The target was a GNAT family N-acetyltransferase from an Actinomycetes bacterium.

Target sequence: MNPHTEIVDLSPGDFVSARWEIAEVYRRAFAEQQYPHPEREVVRFRNVLSHHAERSGFRCKVARDERGVLGVAYGYTGTGGQWWHDVVAAALPSEEAEQWLGDCFELVELHLMPEAQGLGVGGQLHDELLASLPHSTAALSTLDAETRALHLYKKRGWVPLLTNFEFPGGAKPFLIMGLELRPGIPPPDPGATRPAALSGE

Starting minibinder sequence: SLYNFEDFEGDSAEAFFSKLYEVLMNTDDFESVEQLIDYINEAVDVFLDKLEKKGKKTRFSREELATLDSVQEKAIARFKAR

All structures and effects on binding described here were computed predictions, not measurements.

## Design 1: positions 45 and 52

D45E + E52I was predicted to be neutral. The longer E45 kept the salt bridge to target R44 and also reached target R40, while I52 gave up the glutamate's bridge to R40 and found no lasting contact. One change may have offset the other. The starting design remained the parent sequence.

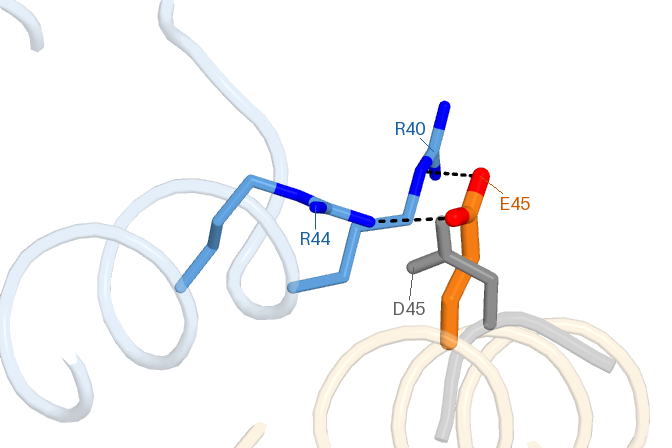
D45E is shown with target R40 and R44, with the old side chain in gray, the new one in orange and target residues in blue. Each close-up shows one of several predicted models, with close polar atoms joined by dashes; the text goes by what most predictions agree on, which may be fewer bonds.

## Design 2: positions 48 and 68

L48S + L68Y gave a predicted loss and was dropped. Binder L48 had rested against target R40, and binder L68 had grazed target V43 and N47. The variant could not be placed reliably on the target. Serine may have offered too little nonpolar surface, or tyrosine too much bulk.

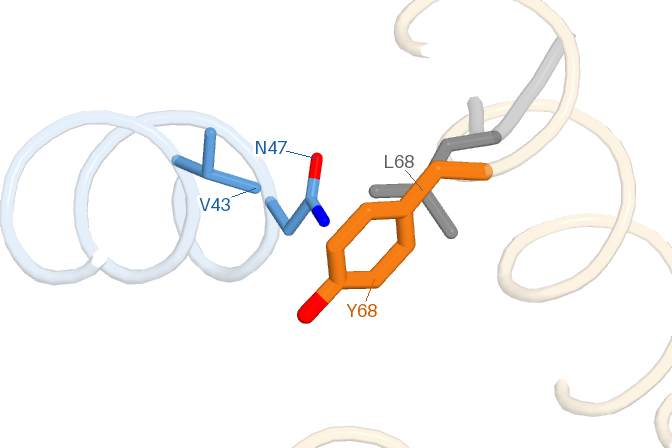
L68Y is shown with target V43 and N47.

## Design 3: positions 34 and 41

A large predicted loss followed E34N + N41R, and neither substitution was kept. In helix 2 of the binder, E34 had paired with target R55, while N41 had lain against target R44 and hydrogen-bonded to target N47. The new binding mode was uncertain, but removing an acid and adding an arginine plausibly suited this arginine-rich surface poorly.

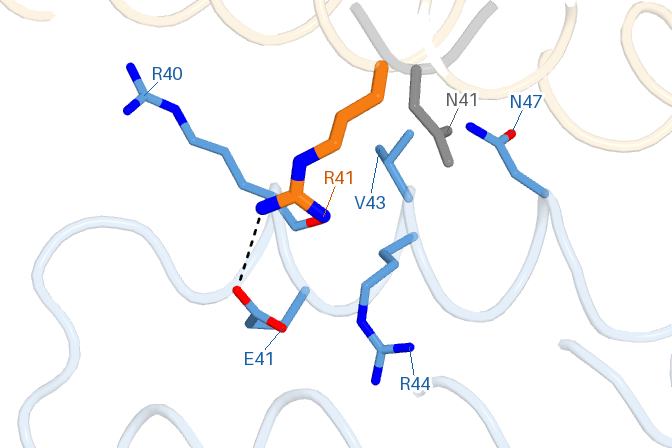
N41R is shown with target R40, E41, V43, R44 and N47.

## Design 4: positions 3 and 66

Y3F + A66E was predicted to be beneficial and became the parent sequence. Binder loop position 3 made no steady target contact with either ring. In helix 3, E66 brushed target W20, which alanine had not steadily reached. Elsewhere, binder E52 gained a hydrogen bond to target H37, while binder I37 and D69 lost packing against target N47 and R19, respectively. Added reach or negative charge at position 66 may have helped, but neither substitution was tested alone.

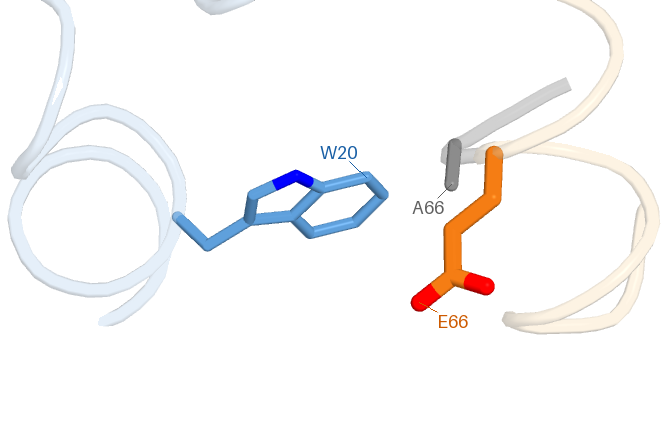
A66E is shown with target W20.

## Design 5: positions 68 and 80

L68F + K80R produced a large predicted loss and was discarded. Binder L68 had lightly touched target V43 and N47, and binder K80 had formed a salt bridge with target E54. No dependable complex emerged. As in design 2, a ring at position 68 may have crowded the interface, although arginine's different geometry at position 80 could also have mattered.

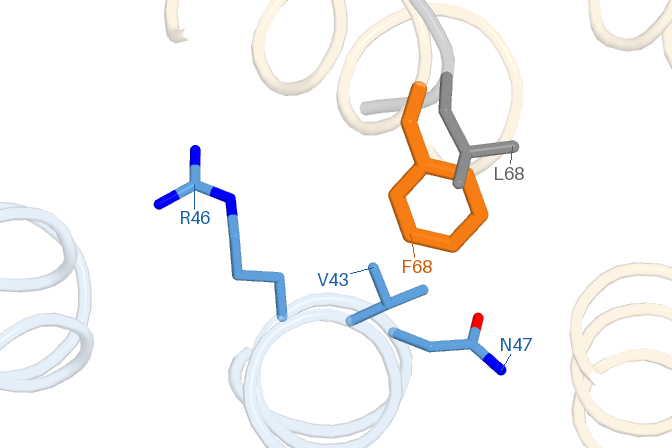
L68F is shown with target V43, R46 and N47.

## Design 6: positions 59 and 69

R59L + D69N was predicted to be strongly deleterious, so the parent sequence stood. Binder R59, in a loop, had lain against target E39, and binder D69 had bridged target R19 and R46. The variant's placement was unresolved. Asparagine resembles aspartate in shape but cannot form salt bridges, making lost charge a plausible cause, though R59L was not excluded.

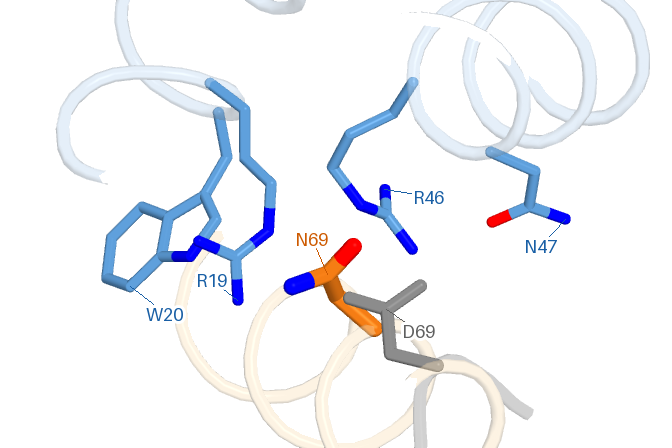
D69N is shown with target R19, W20, R46 and N47.

## Design 7: positions 33 and 78

V33I + R78K brought a predicted gain, and both substitutions entered the parent sequence. Binder I33 sat against target H51 as valine had, while neither residue at position 78 steadily touched the target. Isoleucine's extra carbon may have fitted the histidine ring better, but the unchanged contacts left the gain unexplained.

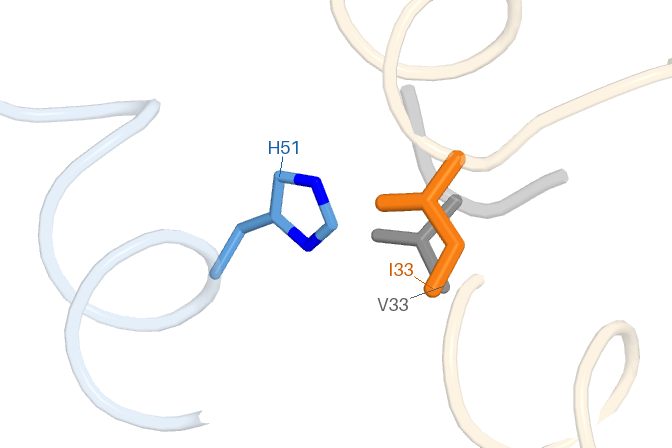
V33I is shown with target H51.

## Design 8: positions 65 and 66

For L65Q + E66F, the outcome was a large predicted loss, and the pair was set aside. In the parent sequence, binder L65 had nestled against target W20 and V43, with binder E66 also against W20. The variant found no convincing placement. Glutamine would have put a polar amide on a nonpolar patch, while phenylalanine added bulk and removed a negative charge.

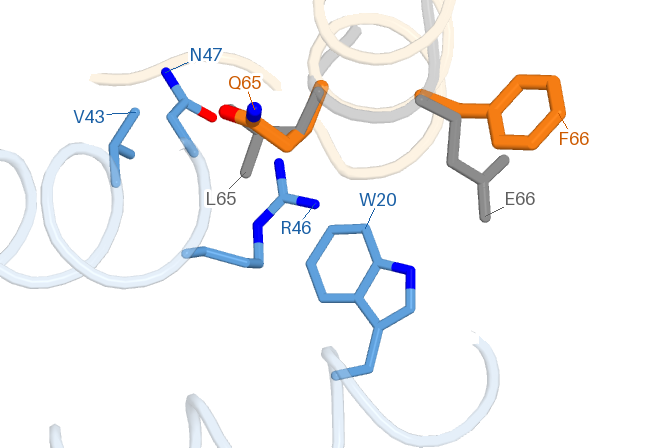
L65Q + E66F, laid onto the parent sequence's pose, is shown with target W20, V43, R46 and N47.

## Design 9: positions 37 and 80

I37M + K80R was predicted to be highly deleterious and was not retained. Binder I37 had fitted against target V48 and H51, and binder K80 had paired with target E54. The new contacts could not be assigned with confidence. Flexible methionine may have fitted less well than branched isoleucine, but K80R had now appeared in two large losses and was also suspect.

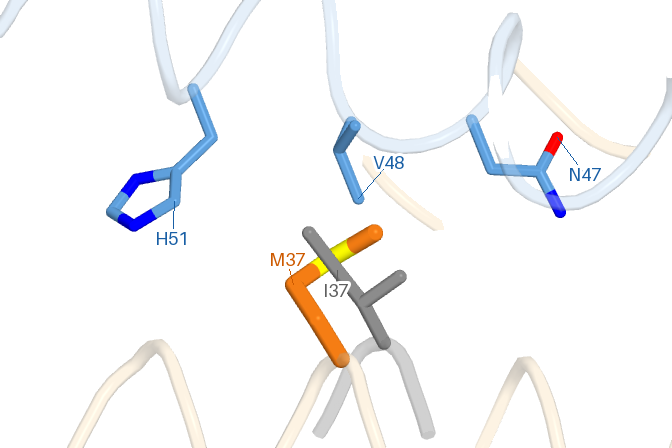
I37M is shown with target N47, V48 and H51.

## Design 10: positions 52 and 59

E52N + R59K led to a large predicted loss, leaving the parent sequence unchanged. Binder N52 lost the glutamate's hydrogen bond to target H37 and its salt bridge to target R40. Binder K59 only skimmed target E39, and binder E73 lost its bridge to target R19. Design 1 had tolerated losing E52, though with E45 reaching R40, so the damage here may have come from uncompensated charge loss or from the wider loosening of contacts.

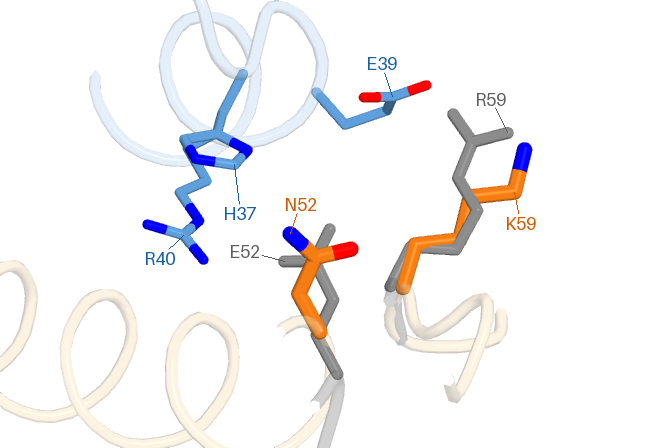
E52N + R59K is shown with target H37, E39 and R40.

## Design 11: positions 34 and 66

E34D + E66I was predicted to be deleterious and was not carried forward. Binder D34 kept the hydrogen bond to target H51 and the salt bridge to target R55, but no longer packed against H51. Binder I66 still lay against target W20. Binder Q72 gained a hydrogen bond to target N47, while binder D69 lost its bridge to target R46. The shorter acid at position 34 or the missing charge at 66 could have been responsible.

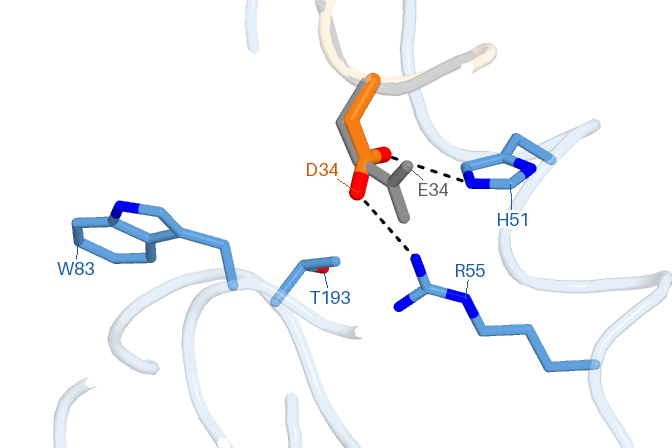
E34D is shown with target H51, R55, W83 and T193.

## Design 12: positions 41 and 73

With N41M + E73K came a large predicted loss, and the design was dropped. Binder N41 had hydrogen-bonded to target N47 beside target R44, and binder E73 had paired with target R19. The complex was too uncertain to inspect. Methionine lacks the hydrogen-bonding amide, and lysine would be expected to repel R19.

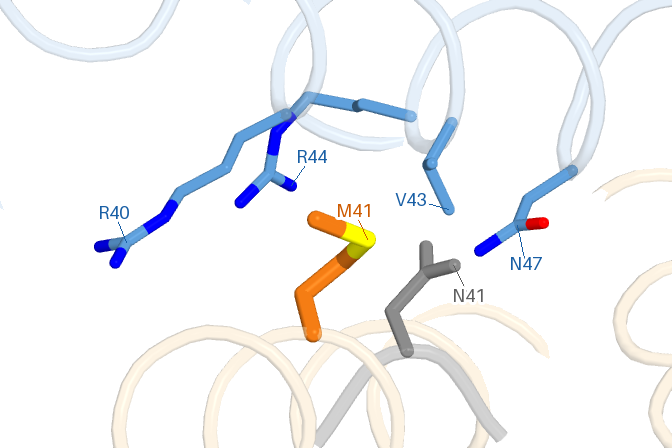
N41M is shown with target R40, V43, R44 and N47.

## Design 13: positions 37 and 48

I37L + L48I was predicted to be strongly deleterious, and the parent sequence was retained. Binder I37 had contacted target V48 and H51, and binder L48 had contacted target R40. No reliable arrangement was found for the variant. Because both substitutions preserved size and hydrophobicity, the result suggested that branching mattered at one or both positions, for fit or for the stability of helix 2.

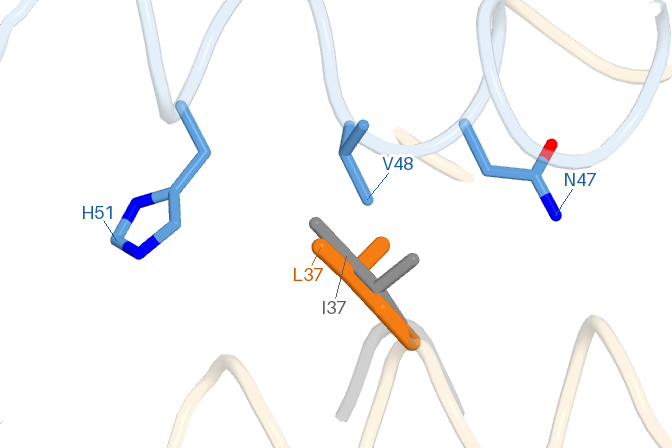
I37L is shown with target N47, V48 and H51.

## Design 14: positions 52 and 62

E52H + R62W registered a large predicted loss and was rejected. Binder E52 had engaged target H37 and R40, while binder R62 had lain against target W20. The variant's position remained in doubt. Histidine removed the negative charge, and tryptophan replaced a flexible cation, well suited to an aromatic neighbor, with a rigid, bulky ring. Either could have contributed.

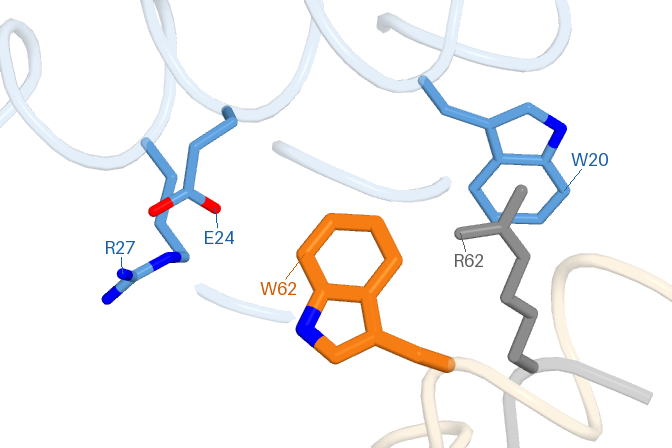
R62W is shown with target W20, E24 and R27.

## Design 15: positions 52 and 66

E52N + E66Y was predicted to be markedly deleterious and was not adopted. It replaced the binder glutamates that had contacted target H37 and R40 (E52) and target W20 (E66), and yielded no trustworthy complex. Losing both acids plausibly weakened attraction to the basic surface, and tyrosine may have been too bulky beside W20.

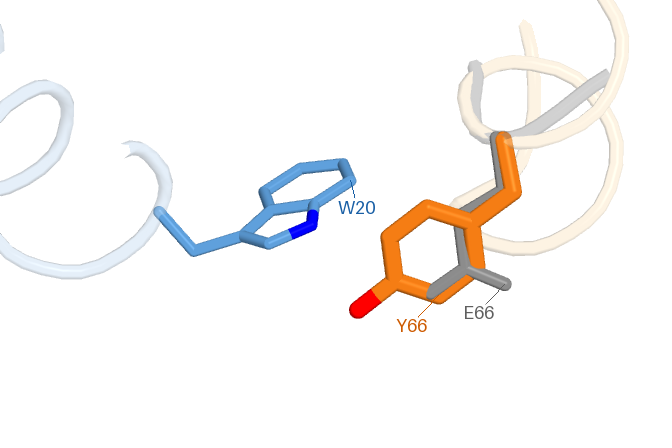
E66Y, laid onto the parent sequence's pose, is shown with target W20.

## Design 16: position 72

Q72I delivered a large predicted gain and was kept. In helix 3, binder Q72 had leaned on target N47 and hydrogen-bonded to its backbone, whereas I72 kept only the packing. Binder D69 regained packing against target R19, and binder E52 lost its hydrogen bond to target H37. As a lone substitution, Q72I could be credited with the gain. A compact nonpolar side chain probably fitted better here, outweighing the lost hydrogen bonds.

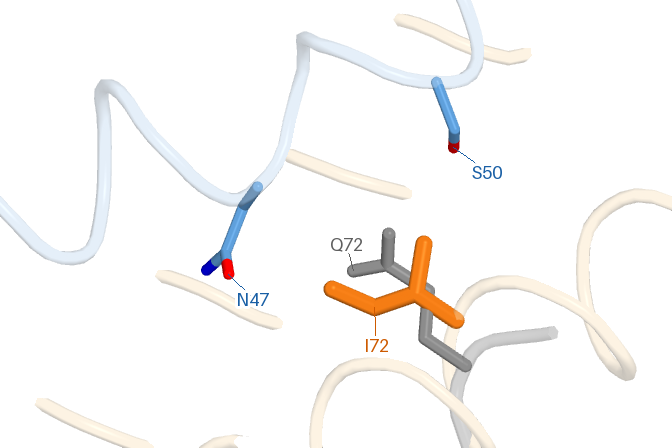
Q72I is shown with target N47 and S50.

## What the predictions favored

The best design overall was design 16, carrying Y3F + V33I + A66E + Q72I + R78K. It had a confidently modelled interface and a large predicted gain over the start.

Final sequence: SLFNFEDFEGDSAEAFFSKLYEVLMNTDDFESIEQLIDYINEAVDVFLDKLEKKGKKTRFSREELETLDSVIEKAIAKFKAR

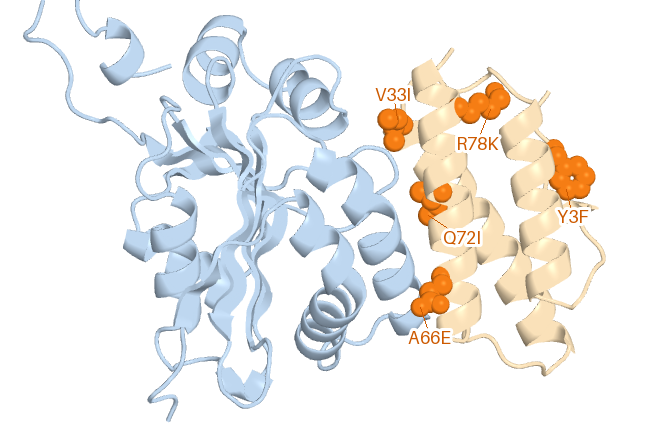
The final complex is shown with the target in pale blue, the binder in pale orange and side chains that differ from the start as orange spheres.

The predictions favored a binder that met the target's arginines with acids along helices 2 and 3. Binder E34 paired with target R55, binder D45, D49 and E52 gathered around target R40, with D45 also reaching R44, and binder D69 bridged target R19 and R46. Binder K80 supplied the opposite charge for target E54.

Among these charges, the predictions favored closely fitting aliphatic side chains: binder I33 and I37 at target H51, binder L48 at target R40 and, most clearly, binder I72 at target N47. Binder N41 provided an amide to hydrogen-bond with N47, while binder R62, L65 and E66 lay against target W20.

The predictions disfavored designs that removed interface acids without compensation, added positive charge at binder positions 41 or 73, or introduced aromatic rings at 62, 66 or 68. Even conservative substitutions at 34, 37, 48, 59 and 80 accompanied predicted losses. All these warnings came from paired substitutions, so they marked changes to treat cautiously without establishing the cost of any one.